Target, a DUF6894 family protein from an unclassified Bradyrhizobium: MPRYVFRIRQGTYSSDVHVDLADHDAAWHEGAKVCSDLIRDVVEDLKDSPEWRLEVSDEADEPLYLFRLTAETFKKE

Starting binder, a nanobody: QVQLQESGGGLVQPGGSLRLSCAASGSDISRSANGWYRQPPGKQREWVATIILKRIKLYADSVKGRFAISRDNAKNTVYLQMNDLKPEDTAVYYCNASRNDRESWGQGTQVTVSS

Predicted complex (target, then binder):
């Protein structure tokens, strides 16, 4: 089963997660699931560090997909 | 540095359950990605489950519905609850922690499911 790397980044935070998935389409759908669940976990962090990125690469470290979640606030008072 | 130690492996009959623990020391794993991997006899290591942040949980298709990953931040420990065990789940199970380009692995715990 092919291996993929999910690289998660926010500001100075980073983690690399190795997962085994059937193919690139499975990696796309699993990445989307991570992003949909991510909002619930990072809502407070997005106020201070307003971008999360998930980069999906294959085992040869070739990038396949980039998912970005951003939030901005317009009041700084 | 994070140091990881697995425990809870053993011999179990098919259909049985085990709970693996991965105790972390040296630093707080509460904002790291934590995973379980396994190496079956004579095979390459394969991914089992990952928990990211508080509640993002990913599972290999072969274990969905049978295994559950969790993390207790107060105890700095990651768990893998394994239910409905099958002979093909026989492997050495390793835990992993990843944050800020640092990756740590435990030494492994043997799980044997005998028919």

Residues are numbered sequentially along each chain, without an antibody numbering scheme. The site has two parts. The nanobody's framework and CDR3 lie along a target strand running from Y13 to D20, while CDR2 reaches the helical target residues E30, V34, D37, L38 and D41. All structures and changes in binding described here are computed, and none has been confirmed by measurement. Each trial mutates the reference, the best binder so far, which at first is the starting sequence.

Trial 1 combines L58S and S98F. In CDR2, L58 packs against target E30 and V34; in CDR3, S98 hydrogen bonds to the backbone of target D16. After these mutations, the binder is predicted to hold on far more loosely than the reference. No reliable pose emerges, so the new contacts are unknown. Either the lost nonpolar surface at 58 or the added bulk at 98 could be responsible.

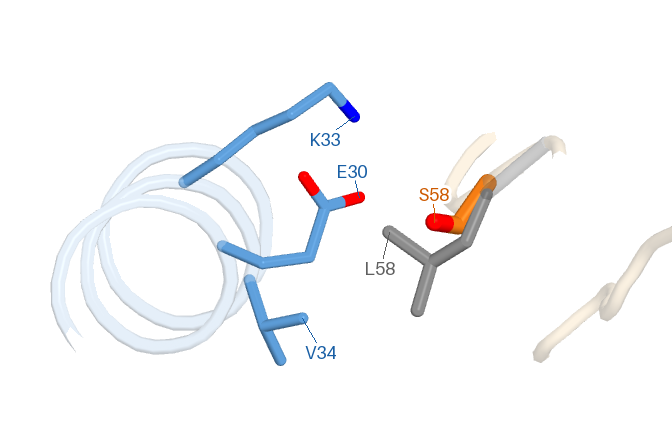
L58S, laid onto the reference pose, beside target E30, K33 and V34, with the old side chain gray, the new one orange and target residues blue. Each close-up shows one of several predicted models, with close polar atoms joined by dashes; the discussion ignores those that don't recur across predictions.

Trial 2 makes T50I, K57W and R99S. T50 rests on target V17, the backbone of K57 bonds to target K33, and R99 lies against target Y13. The predicted result is a loss relative to the reference. I50 still meets V17, but W57 finds no lasting partner and S99 only grazes the strand. The larger side chains seem to add little to offset the lost contacts.

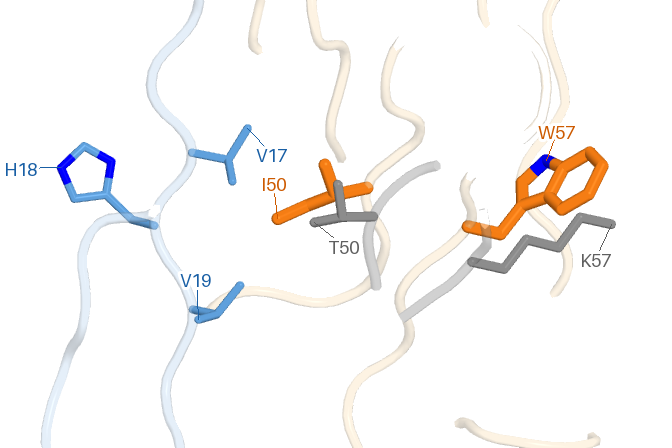
T50I and K57W, with target V17, H18 and V19.

Trial 3 pairs A33R with S98D. A33, in CDR1, lightly touches target Y13, S15 and V17, and S98 bonds to the target D16 backbone. The computed effect on binding is detrimental. R33 now bonds to that backbone, while D98 loses steady contact. The pose shifts, breaking the framework's hydrogen bonds from Y37 to target H18 and from R45 to target R3. Aspartate probably suits 98 poorly, since it normally cannot donate a hydrogen bond and shares the charge of D16.

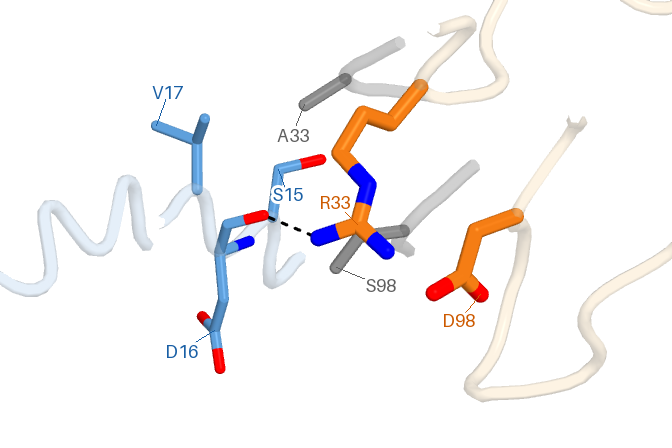
A33R and S98D, with target S15, D16 and V17.

Trial 4 tests L53P and L58E. L53 packs against target D41 and W52, and L58 against target E30 and V34. Introducing the pair sharply lowers predicted affinity, and no dependable pose is found. Proline may distort CDR2, while glutamate would put a negative charge beside target E30; the trial cannot separate these effects.

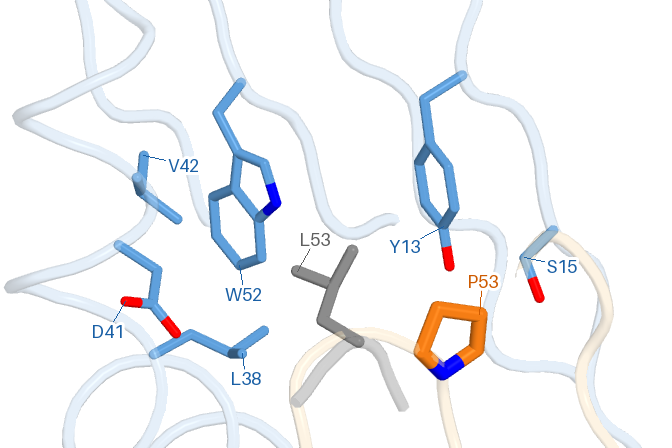
L53P, with target Y13, S15, L38, D41, V42 and W52.

Trial 5 changes CDR2 with L53T, K54R and L58W. The leucines pack as just described, and the backbone of K54 bonds to target D41. Under these mutations, modelled binding is far worse, again without a trustworthy pose. Tryptophan may be too large for position 58, although its companions could equally be at fault.

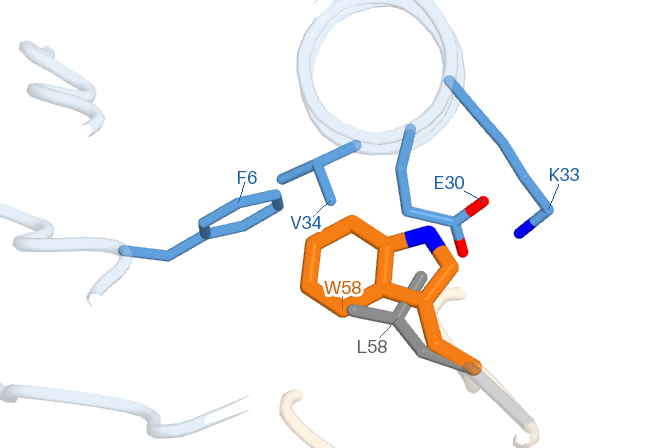
L58W, laid onto the reference pose, with target F6, E30, K33 and V34.

Trial 6 makes R55S and I56V. R55 forms a salt bridge with target D41 and bonds to the backbone of target R40, close to that residue's positive charge. I56 packs against target V34, D37 and L38. The binder is now predicted to grip the target more tightly, and this variant becomes the reference. S55 bonds to D41 through both backbone and side chain, V56 keeps the isoleucine's partners, and binder K54 settles against D41. Smaller side chains may let the loop sit closer, making the salt bridge dispensable.

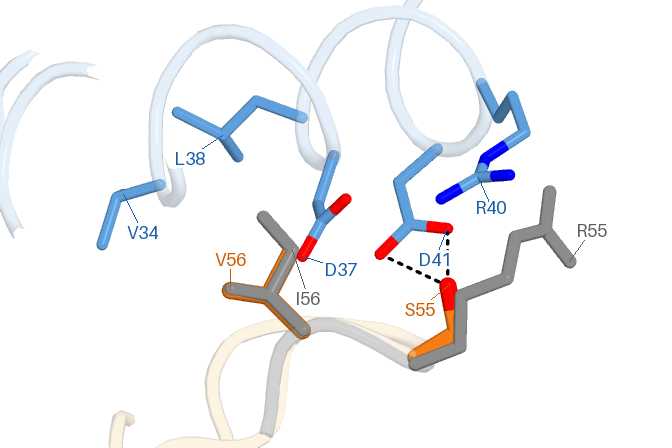
R55S and I56V, with target V34, D37, L38, R40 and D41.

Trial 7 combines A33T and T50F. A33 only brushes the target strand, and T50 packs against target V17. The computed result is a large loss relative to the reference. T33 gains hydrogen bonds to target Y13 and S15, and F50 still touches V17. However, binder W47 loses its backbone bond to target D20, and V56 leaves target V34. The phenyl ring may wedge the surfaces apart.

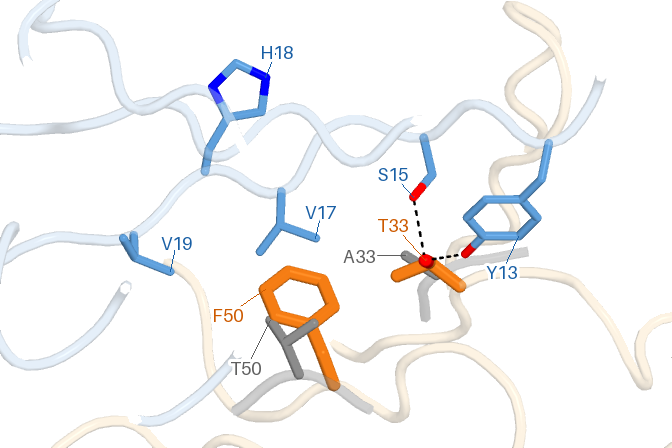
A33T and T50F, with target Y13, S15, V17, H18 and V19.

Trial 8 introduces L58N, S98N and D101N. L58 covers target E30 and V34, S98 bonds to the target D16 backbone, and D101 grazes target S14. The predicted effect is strongly detrimental. N98 and N101 both engage D16, but N58 has no stable contact, and the binder shifts, detaching Y37 from target H18 and breaking the R45 bond to target R3. Polar gains in CDR3 apparently cannot replace nonpolar packing at 58 and the framework's hold.

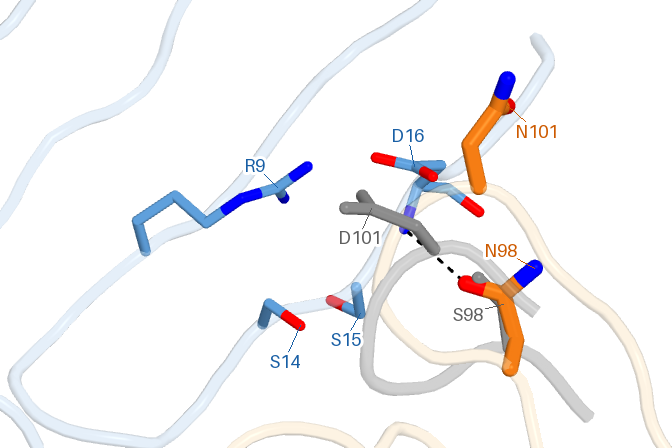
S98N and D101N, with target R9, S14, S15 and D16.

Trial 9 makes L58E, S98D and N100S. L58 and S98 have the same partners as before, and N100 pairs backbone to backbone with target S14. Introducing these mutations lowers predicted affinity. S100 bonds to S14, but E58 loses steady contact, D98 only skims the strand, and the pose shifts with the same framework losses. Repulsion is a plausible cause, since the new acids replace the partners of target E30 and D16.

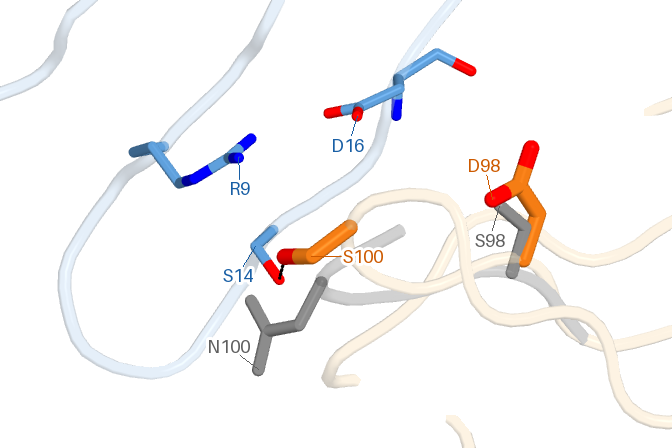
N100S and S98D, with the old binder laid onto the new pose, beside target R9, S14 and D16.

Trial 10 pairs L53M with E103Q. In the current reference, L53 packs against target Y13 and L38, while E103, in CDR3, lightly touches target H18. Under this pair, predicted binding is better, and both mutations are carried forward. M53 packs against target Q10 and Y13, and its backbone bonds to Y13. Q103 bonds to the target D16 backbone. Methionine's flexible reach may help, as may exchanging an acid for an amide that can donate hydrogen bonds.

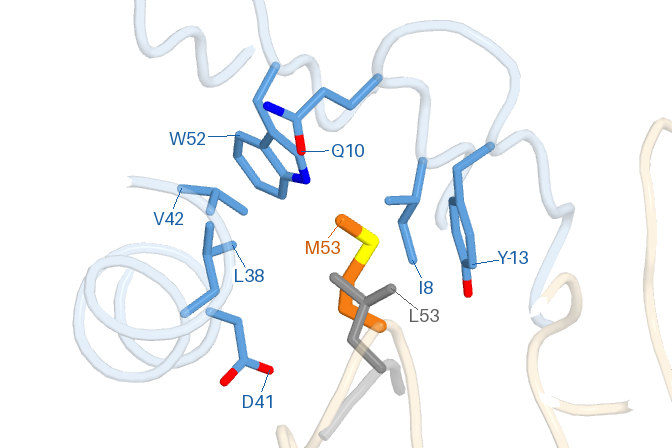
L53M, with target I8, Q10, Y13, L38, D41, V42 and W52.

Trial 11 combines L58M, R99P and N100S. L58 now packs against target F6 as well as E30 and V34. R99 grazes target S14, and N100 makes backbone pairings with target S14 and D16. After these mutations, the binder is expected to hold on more tightly, and the variant becomes the reference. M58 preserves the leucine's packing. S100 hydrogen bonds to target R9, S14, S15 and D16, and S98 gains bonds to S15. P99 hardly touches the target but may stiffen the loop in a useful shape. N100S also appeared in the weaker variant of trial 9, so any benefit seems to depend on its surroundings.

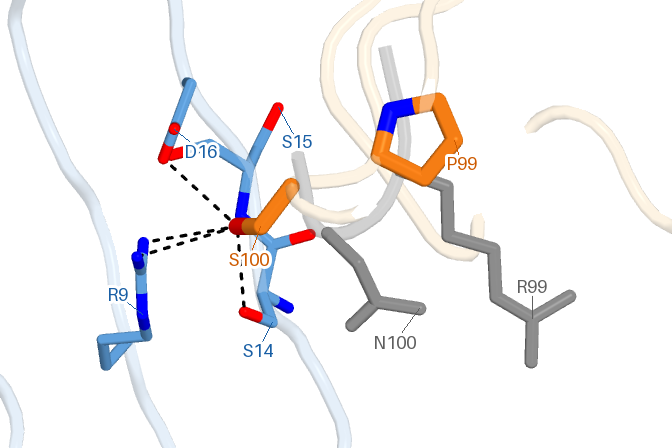
N100S and R99P, with target R9, S14, S15 and D16.

Trial 12 makes S98D and S100T. S98 bonds to target S15 and D16, and S100 to target R9 and the stretch from S14 to D16. The predicted result is a loss relative to the reference. D98 barely reaches the strand, T100 has no persistent contact, and Q103 loses its bond to D16. An acid at 98 again accompanies a loss, and threonine's extra methyl group may also crowd this close fit.

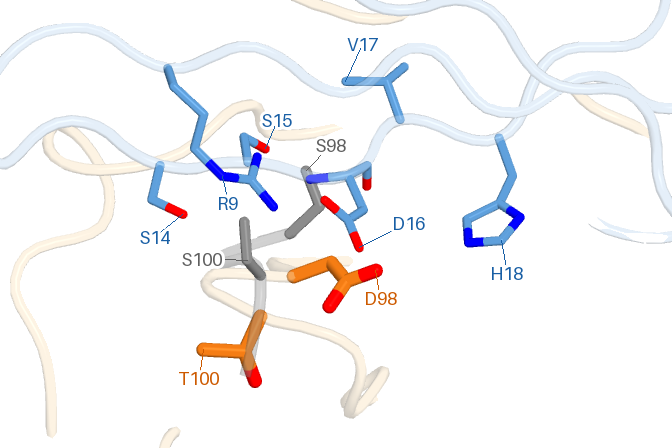
S98D and S100T, with target R9, S14, S15, D16, V17 and H18.

Trial 13 tests R31G and T50F. R31, in CDR1, skims target T12, Y13 and S14, and T50 rests on target V17. The modelled effect is strongly detrimental. G31 remains peripheral and F50 still meets V17, but S98 and S100 lose some of their bonds to the strand. T50F is shared with trial 7, which makes bulk at 50 the likelier cause, though it is never tested alone.

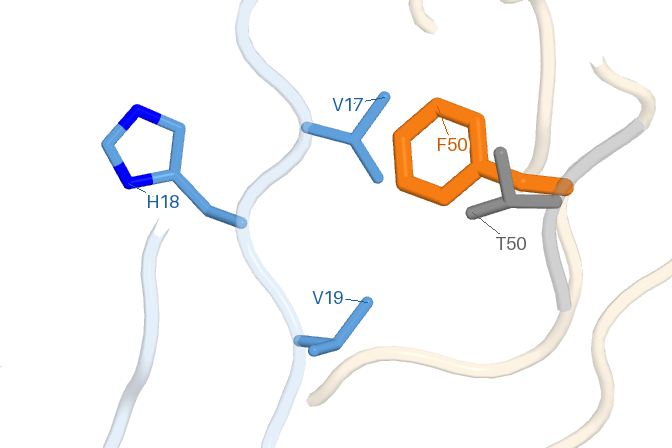
T50F, with target V17, H18 and V19.

Trial 14 makes R31F and S55N. R31 has only glancing contacts around target Y13, whereas S55 hydrogen bonds to target D41. Introducing the pair leaves predicted affinity about the same, and the reference stands. F31 stays peripheral, N55 loses steady contact, and K54 gives up its bond to D41. The contacts do not explain why these losses cost so little.

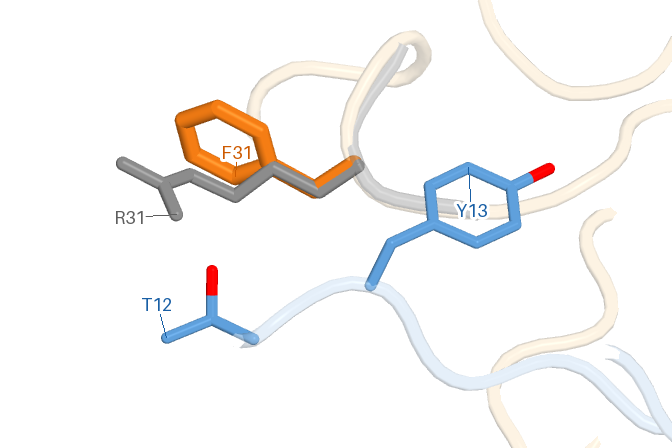
R31F, with target T12 and Y13.

Trial 15 changes CDR1 with I29L, S32M and N34H. I29 and N34 have no lasting target contact, and S32 brushes target Y13, S14 and S15. Under these mutations, computed binding is essentially unaffected, and the reference is kept. L29 and M32 only graze the target, and H34 has no steady partner. Some strand bonds are lost and others gained, suggesting that these side chains matter little to the interface.

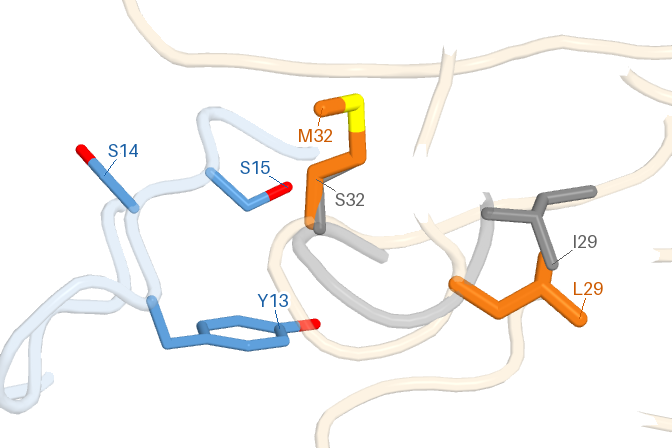
S32M and I29L, with target Y13, S14 and S15.

Trial 16 pairs I52Y with M58N. I52 packs against target I8, and M58 against target F6, E30 and V34. After these mutations, the binder is predicted to hold on far more loosely. Y52 adds packing against target V17 and V34, and N58 bonds to E30 but leaves F6 and V34. Binder K54 gains a salt bridge to target E44, while S55 loses its bonds to target D41. As in trial 8, asparagine seems a poor cover for a nonpolar patch, and tyrosine may also displace the loop.

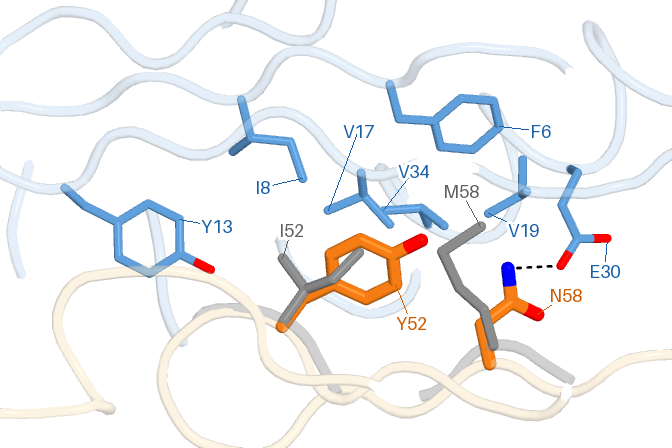
I52Y and M58N, with target F6, I8, Y13, V17, V19, E30 and V34.

The best design is the reference from trial 11, carrying L53M, R55S, I56V, L58M, R99P, N100S and E103Q. It is predicted to bind far better than the starting nanobody, with a confidently modelled interface.

Final sequence: QVQLQESGGGLVQPGGSLRLSCAASGSDISRSANGWYRQPPGKQREWVATIIMKSVKMYADSVKGRFAISRDNAKNTVYLQMNDLKPEDTAVYYCNASPSDRQSWGQGTQVTVSS

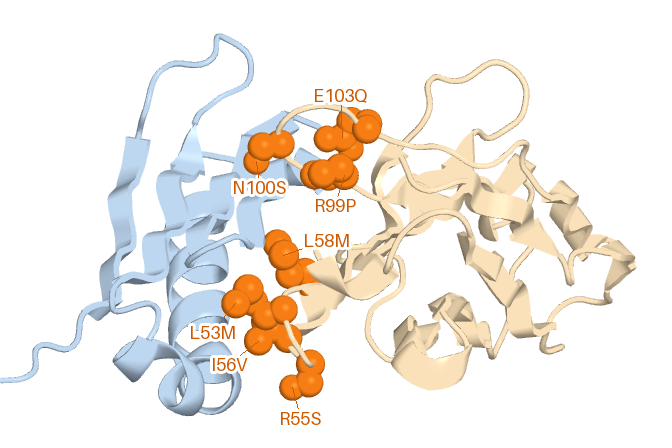
The final complex, with the target pale blue, the binder pale orange and the side chains that differ from the start as orange spheres.

For this target, the predictions favor nonpolar packing from CDR2 and small polar side chains in CDR3, although no mutation is tested alone. Binder position 58 suits methionine or leucine against target F6, E30 and V34; every variant with a polar, acidic or aromatic residue there fares worse. M53, V56 and I52 extend the packing across target Y13, L38 and I8, while serine at 55 offers a compact, possibly replaceable, partner for target D41.

Along the target strand, the predictions favor serines at binder positions 98 and 100, with proline between them and glutamine at 103, to hydrogen bond with target S14 to D16. They also favor preserving the framework contacts of Y37, R45 and W47 with target H18, R3 and D20. The changes to avoid are acids at 58 or 98 and side chains larger than threonine at 50, while the lightly engaged positions of CDR1 appear to offer little gain.